Student: The target is a peptidoglycan-binding domain-containing protein from Streptomycetaceae: MPRTLARRTALVTAATALAATVMGGTANASTSASYIGDGYRNNTHGVWCVQEIINNWYEGWGPGSPRIDEDGIWGPQTKRALQQFQEAFSVKPDGVVGPQTGYALLTNDAYDPYQGRNGYCYSYIPTPAGY

The starting nanobody is: QVQLVETGGGLVQPGGSLRLSCTASGFTFSHYGMHWVRQAPGKGLEWLSSIGPFRSFISYADSVKGRFTISRDNAKNTLYLQMNSLQPDDTAVYFCARLHGRYDFGAKSYWGQGTQVTVSS

Computed backbone of the complex, before any changes:
Amino acid sequence: MPRTLARRTALVTAATALAATVMGGTANASTSASYIGDGYRNNTHGVWCVQEIINNWYEGWGPGSPRIDEDGIWGPQTKRALQQFQEAFSVKPDGVVGPQTGYALLTNDAYDPYQGRNGYCYSYIPTPAGY
Amino acid sequence: QVQLVETGGGLVQPGGSLRLSCTASGFTFSHYGMHWVRQAPGKGLEWLSSIGPFRSFISYADSVKGRFTISRDNAKNTLYLQMNSLQPDDTAVYFCARLHGRYDFGAKSYWGQGTQVTVSS
């Protein structure tokens, strides 16, 4: 499990290169990651990534911004937050993390060390071919 | 490059009103929450107001609540602050900002150059 800079739930500093290989399933990158949403398996790491990235985006709104639990459990609160994110980023607000939503989660400009091709969430969030 | 440019400051008598504008470029304005912050002479930064991407989740500092109104026009990439019932203590440089999220190292907070508001009796 990754170490957090500030949190104890699903944390990373990049502790070692060897630890990255233990994260499971990382060889197949985000283009092979499962969809997240109602009716999907909802890997705990993928759900946590959705929650963490959205909460980081919310923090940039300022005091009184929303916050959802970062518990890795898919539920109505996480779905509503995802739909709000999808609407803001002009993606279909269906509450499903497919490749278009995954791209927005991993590449939006609200800096997050878990985003991007080198971030923890790369292995757990689906993206389009060629990403 | 990200730019935020404030306009609309000036000299006003106590009890007067001003409307500040902030024009954004270099990023997709409608994706992010926006903020107004001021700095009075000899003082630190004071957060005043925030607005979410959807014009909801509006917040105000107690010092300006009821007198100031934040708004945004996403089609024009413009943030506004309507300031009413201005008093000498409102004298400050007013900045618009897009603030970073949780992570402040390498932070992507962006600030305008500011616009001076002077309330003088």

Tutor: All structures and binding outcomes here are predicted, and none is measured.

Student: Numbering each chain sequentially, does the nanobody bind better with tyrosine 32 to arginine, proline 53 to valine, phenylalanine 54 to aspartate and phenylalanine 57 to isoleucine?

Tutor: No, it is predicted to bind far worse. The original residues lie against the target's Trp57, Trp61, Ala88 and Asp109, among others. Removing three aromatic rings may strip away that packing, but the mutant cannot be placed reliably. The starting design remains the current lead.

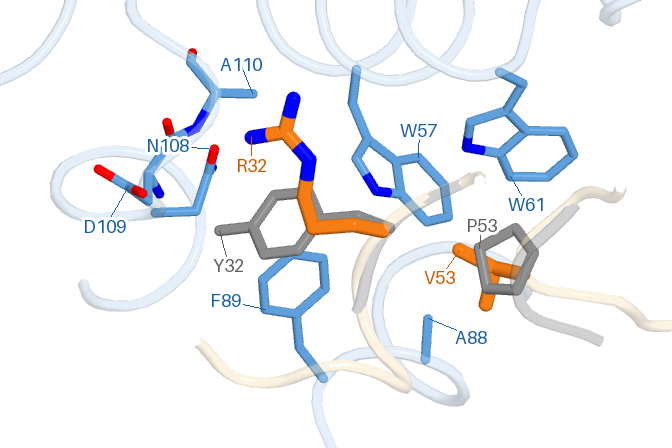
Tyrosine 32 to arginine and proline 53 to valine, with old side chains gray, new ones orange and target residues, including Trp57, Trp61 and Asp109, blue. Dashes in these pictures mark polar contacts in a single prediction; the discussion ignores those that don't recur across predictions.

Student: Are tyrosine 32 to phenylalanine and glycine 33 to alanine deleterious?

Tutor: Yes, severely, in a prediction that leaves the pose uncertain. Phenylalanine lacks the hydroxyl that likely bonds to the target's Asp109 backbone, and alanine may crowd target Gly60 and Trp61, which the glycine just brushes.

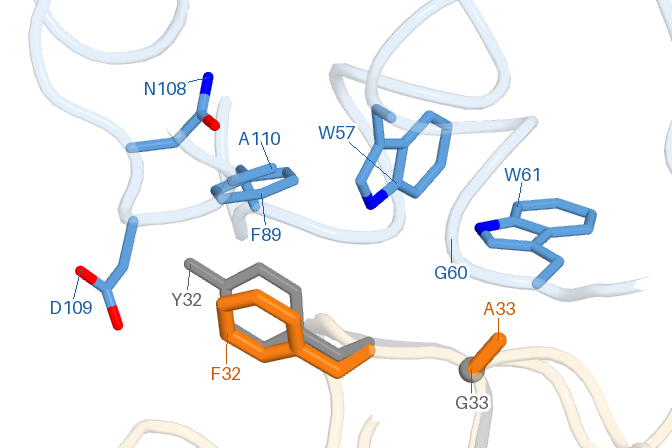
Tyrosine 32 to phenylalanine and glycine 33 to alanine, near target Gly60, Trp61 and Asp109.

Student: How would you categorise histidine 31 to methionine with tyrosine 103 to valine?

Tutor: Strongly affinity-reducing, as modelled, with no dependable pose. The histidine rests on target Phe89, while the tyrosine hydrogen-bonds to target Glu52 and lies against Asn56 and Tyr111 through Pro113. Valine cannot make that bond and is probably too short for this surface.

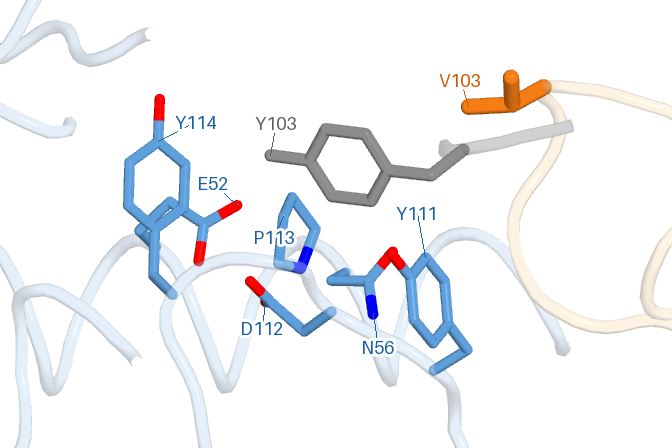
Tyrosine 103 to valine, near target Glu52, Asn56 and Pro113.

Student: Is binding better with tyrosine 32 to phenylalanine, proline 53 to threonine, phenylalanine 57 to leucine and tyrosine 103 to arginine?

Tutor: No, predicted binding is far worse. All three binding loops change, including the proline seated against target Trp57 and Trp61. Without a credible complex, the cause stays unresolved.

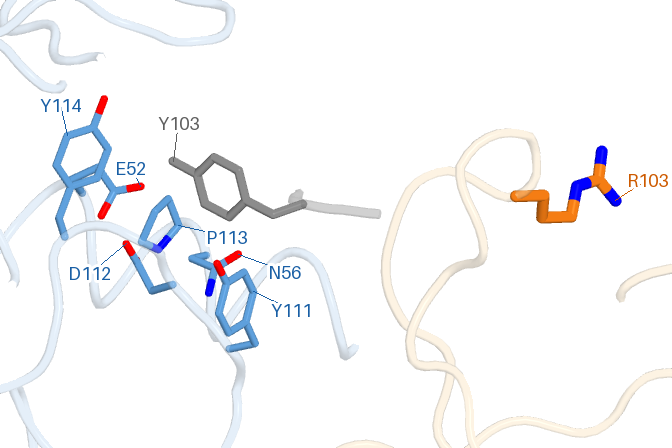
Tyrosine 103 to arginine, near target Glu52 and Asp112.

Student: Is it deleterious to combine glycine 33 to glutamate, proline 53 to arginine, phenylalanine 57 to valine and serine 59 to threonine?

Tutor: Yes, the computed loss is large. The serine bonds to the target's Pro63 backbone, and the other three sit around target Trp61. Two long, charged side chains may suit that aromatic patch poorly, though their placement is uncertain.

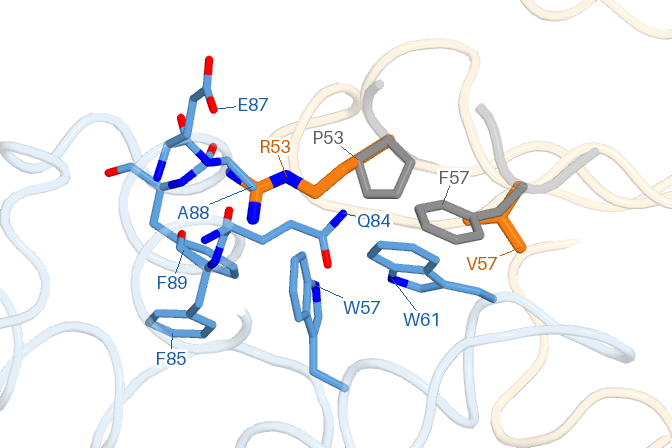
Proline 53 to arginine and phenylalanine 57 to valine, near target Trp57 and Trp61.

Student: Categorise histidine 31 to serine, phenylalanine 54 to leucine, histidine 100 to lysine and alanine 107 to glycine.

Tutor: Strongly affinity-enhancing in the prediction, so this becomes the current lead. Binder Ser31 keeps the backbone bond to target Trp57 and the contact with Phe89, adding a hydrogen bond to Ala88's backbone. The leucine retains target Glu87 and Ala88 but leaves Gln84. Smaller side chains may fit this helix more closely. Binder Lys100 and Gly107 only graze the target, but no substitution can be credited alone.

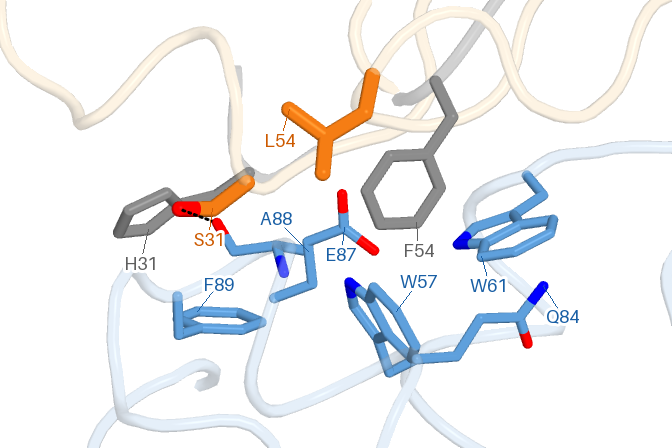
Phenylalanine 54 to leucine and histidine 31 to serine, near target Glu87, Ala88 and Phe89.

Student: Does that lead bind better with serine 31 to histidine, leucine 54 to methionine, tyrosine 103 to aspartate and lysine 108 to arginine?

Tutor: No, it is expected to bind far worse, and no trustworthy pose emerges. The serine that bonds to target Ala88 is gone, and aspartate puts negative charge where the tyrosine meets target Glu52 and Asp112, plausibly causing repulsion.

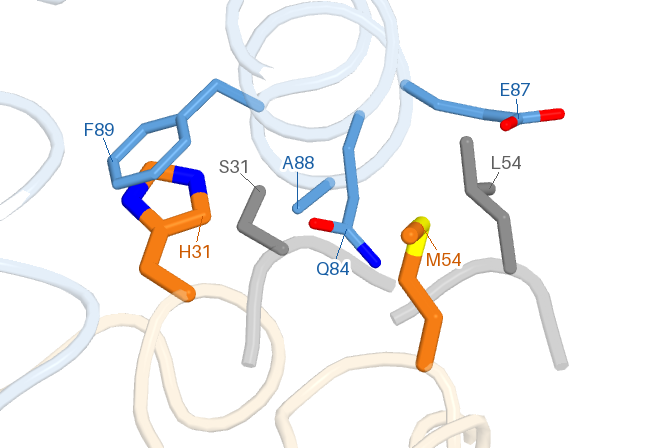
Serine 31 to histidine and leucine 54 to methionine, near target Ala88 and Phe89.

Student: Are tyrosine 103 to arginine and lysine 108 to arginine deleterious?

Tutor: Yes, predicted binding is worse. Binder Arg103 forms a salt bridge with target Glu52 but loses the ring's packing against Asn56, Asp112 and Pro113. Either residue at binder position 108 touches target Tyr111. This suggests that a charge pair cannot replace the ring's broad contact.

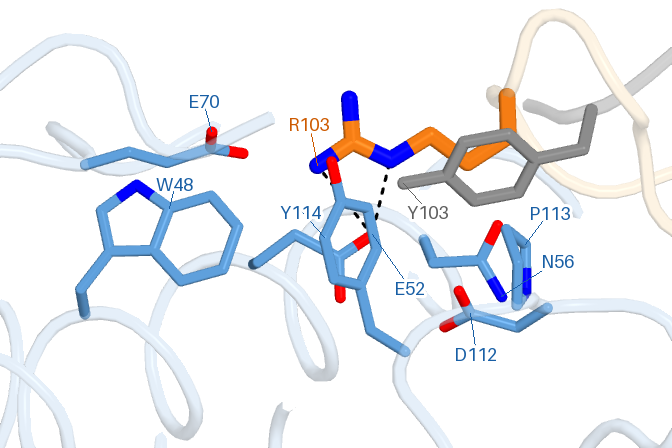
Tyrosine 103 to arginine, near target Glu52, Asn56 and Tyr114.

Student: Which category fits glycine 33 to aspartate, phenylalanine 105 to glycine, lysine 108 to tyrosine and tyrosine 110 to isoleucine?

Tutor: Sharply affinity-reducing, as computed, with the binding arrangement unresolved. Aspartate may lack room beside target Gly60 and Trp61, while the other three substitutions alter the binder's surface around target Tyr111.

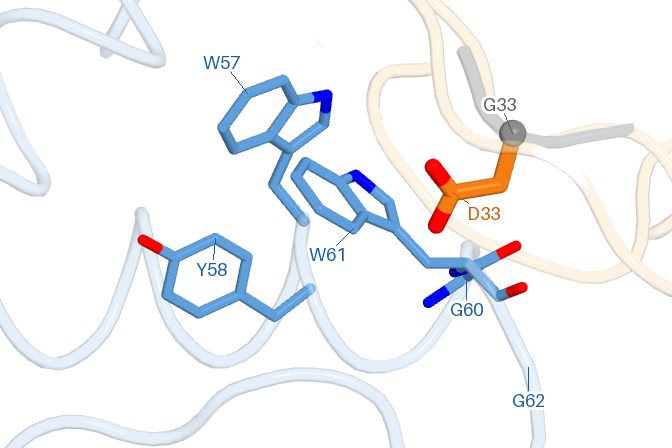
Glycine 33 to aspartate, near target Gly60 and Trp61.

Student: Does binding improve with glycine 52 to serine and phenylalanine 57 to tyrosine?

Tutor: Yes, predicted binding is better, and both join the current lead. The serine packs against target Trp61, where glycine has no consistent contact. The tyrosine keeps the ring's contacts with target Trp61, Gly64 and Ser65 and adds hydrogen bonds to the backbone of Pro63 and Gly64. A hydroxyl plausibly suits this loop's available backbone groups. Binder Tyr32 and Arg98 also gain bonds to the target's Asp109 backbone.

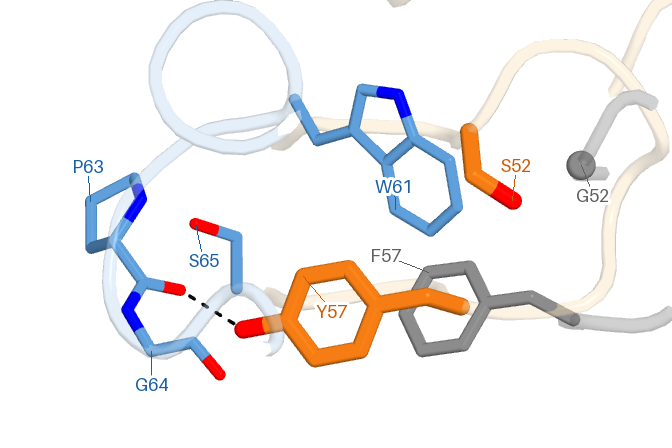
Phenylalanine 57 to tyrosine and glycine 52 to serine, near target Trp61, Pro63 and Gly64.

Student: Are serine 31 to asparagine, leucine 54 to methionine, tyrosine 57 to phenylalanine and tyrosine 103 to arginine deleterious?

Tutor: Yes, heavily so in the model. Hydrogen bonds to target Ala88, Pro63, Gly64 and Glu52 disappear, as does the leucine's contact with Glu87. The arginine merely skims target Glu59. Binder Phe105 picks up target Asn56, Tyr111 and Asp112, apparently without compensating.

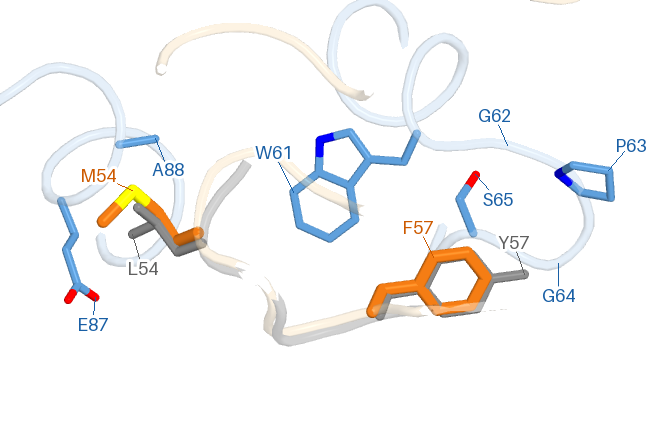
Tyrosine 57 to phenylalanine and leucine 54 to methionine, near target Trp61, Gly64 and Ala88.

Student: Categorise serine 52 to glycine, proline 53 to threonine, tyrosine 57 to phenylalanine and tyrosine 103 to arginine.

Tutor: Greatly affinity-reducing, by prediction. Three residues touching target Trp61 change along with the tyrosine on target Glu52. Both patches may suffer, although the new contacts cannot be established.

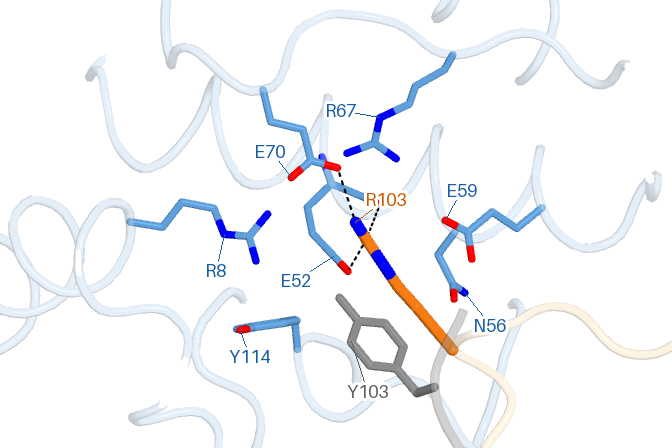
Tyrosine 103 to arginine, near target Glu52, Glu59 and Glu70.

Student: Is binding better with serine 31 to histidine and tyrosine 57 to phenylalanine?

Tutor: No, it is predicted to be about the same, so the current lead stays. Hydrogen bonds to target Ala88, Pro63 and Gly64 go, while both positions keep their packing. Those bonds therefore seem dispensable here, which cautions against crediting them for the earlier gains.

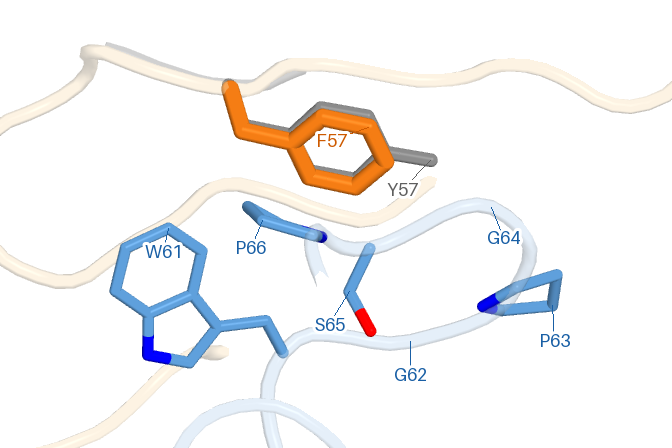
Tyrosine 57 to phenylalanine, near target Trp61, Gly64 and Pro66.

Student: Is a mutant with serine 31 to leucine, serine 52 to tryptophan, arginine 102 to asparagine and tyrosine 110 to lysine impaired?

Tutor: Yes, predicted binding falls steeply, with no convincing pose. The arginine forms salt bridges with target Glu52 and Glu70, which neutral asparagine cannot reproduce. Tryptophan may also be too bulky where the serine meets target Trp61.

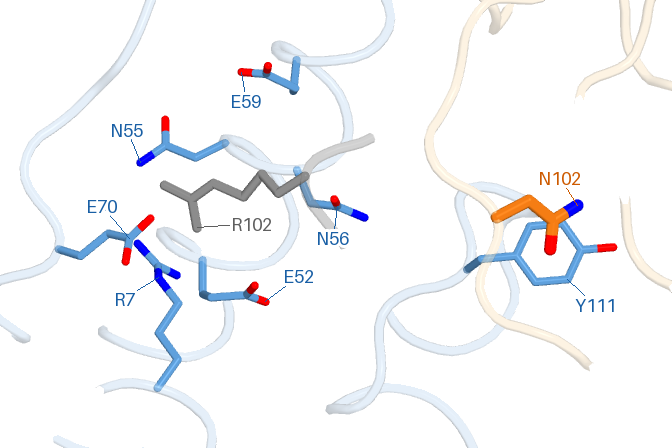
Arginine 102 to asparagine, near target Glu52, Asn56 and Glu70.

Student: How would you classify leucine 54 to arginine with tyrosine 110 to alanine?

Tutor: Strongly affinity-reducing, as modelled. The arginine touches target Glu87 without forming a salt bridge and gives up Ala88. Alanine loses the tyrosine's hydrogen bond and packing with target Tyr111. Bonds to the target's Asp109 backbone also vanish, so the damage may spread beyond the substituted sites.

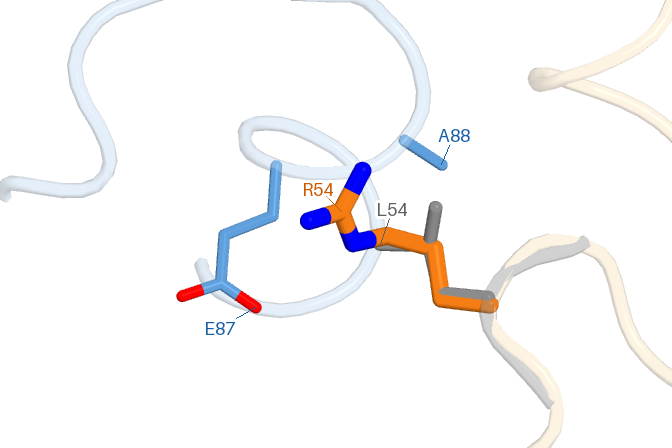
Leucine 54 to arginine, near target Glu87 and Ala88.

Student: Does the nanobody bind better with tyrosine 32 to phenylalanine, proline 53 to threonine, leucine 54 to methionine and glycine 106 to serine?

Tutor: No, computed binding is far worse, and its placement is unreliable. Possible causes include losing the tyrosine's bond to target Asp109 and the proline's rigid fit against target Trp57 and Trp61.

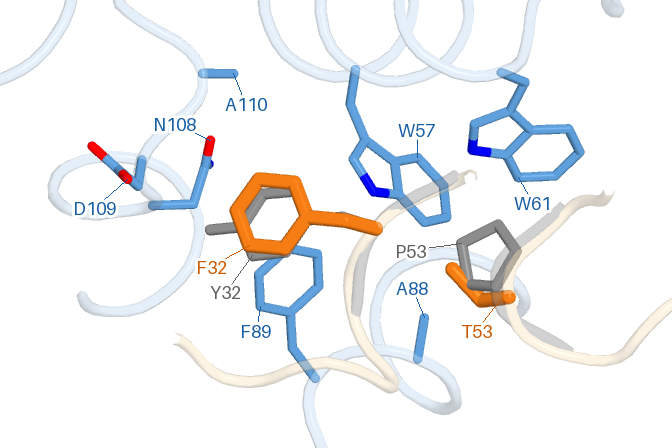
Tyrosine 32 to phenylalanine and proline 53 to threonine, near target Trp57, Trp61 and Asp109.

Student: Are histidine 35 to serine, leucine 54 to histidine, serine 56 to phenylalanine and glycine 107 to tyrosine deleterious?

Tutor: Yes, the predicted penalty is large. Binder Ser35 loses the bond to the target's Gly60 backbone and scarcely reaches Trp61. Binder His54 keeps target Ala88 but loses Glu87, and the phenylalanine finds no stable partner. The tyrosine adds packing against target Tyr111, seemingly too little to offset these losses and others at Asp109.

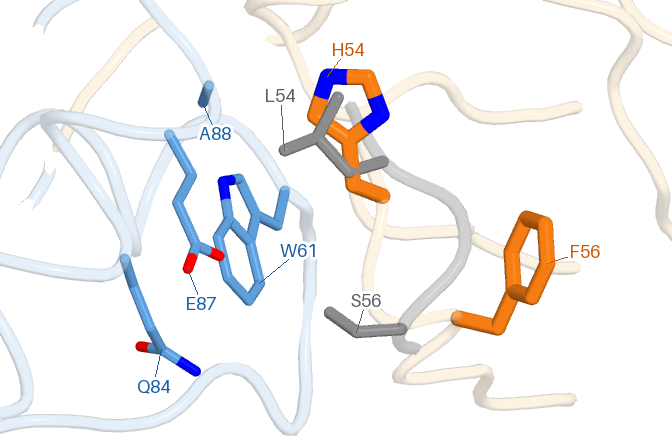
Leucine 54 to histidine and serine 56 to phenylalanine, near target Gln84, Glu87 and Ala88.

Student: Categorise glycine 33 to methionine with serine 59 to aspartate.

Tutor: Severely affinity-reducing in the prediction, with no settled pose. The glycine only brushes target Gly60 and Trp61, and the serine target Pro63, so lost contacts explain little. Methionine may simply not fit.

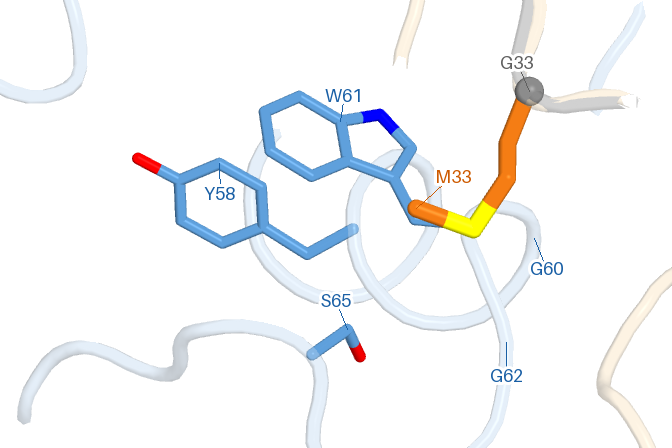
Glycine 33 to methionine, near target Gly60 and Trp61.

Student: Which design ranks best overall?

Tutor: The current lead, predicted to bind far better than the start. It carries histidine 31 to serine, glycine 52 to serine, phenylalanine 54 to leucine, phenylalanine 57 to tyrosine, histidine 100 to lysine and alanine 107 to glycine.

Its sequence is: QVQLVETGGGLVQPGGSLRLSCTASGFTFSSYGMHWVRQAPGKGLEWLSSISPLRSYISYADSVKGRFTISRDNAKNTLYLQMNSLQPDDTAVYFCARLKGRYDFGGKSYWGQGTQVTVSS

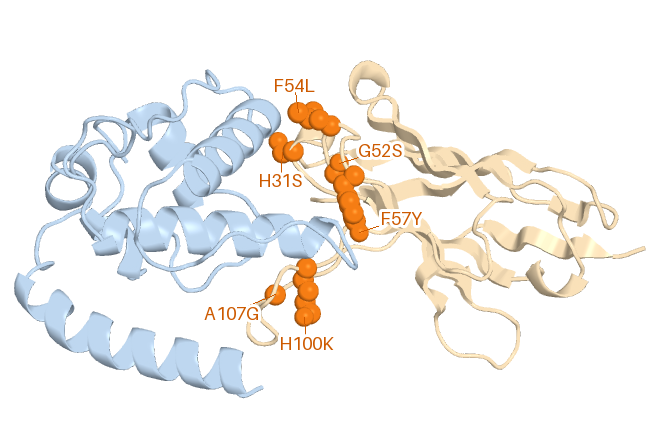
The final complex, with the target pale blue, the binder pale orange and side chains differing from the start as orange spheres.

Student: What does this target want from a binder?

Tutor: The predictions favor close packing around the target's Trp57, Trp61 and adjoining loop, supplied by the binder's His35, small Ser52, rigid Pro53 and an aromatic ring at 57, either tyrosine or phenylalanine. Against target Glu87 through Phe89, they favor nonpolar leucine at binder position 54 and accept serine or histidine at 31.

For the acidic patches, they favor binder Arg102 pairing with target Glu52 and Glu70, binder Tyr103 offering both a hydrogen bond and a broad ring, and binder Tyr32 and Arg98 holding target Asp109. Binder Tyr110 adds aromatic contact with target Tyr111.

They disfavor adding a side chain at binder Gly33, putting charge at 53 or 54, and replacing Pro53, Arg102 or the tyrosines at 32, 103 and 110. Because those substitutions always come with others, each warning is an inference from the combinations.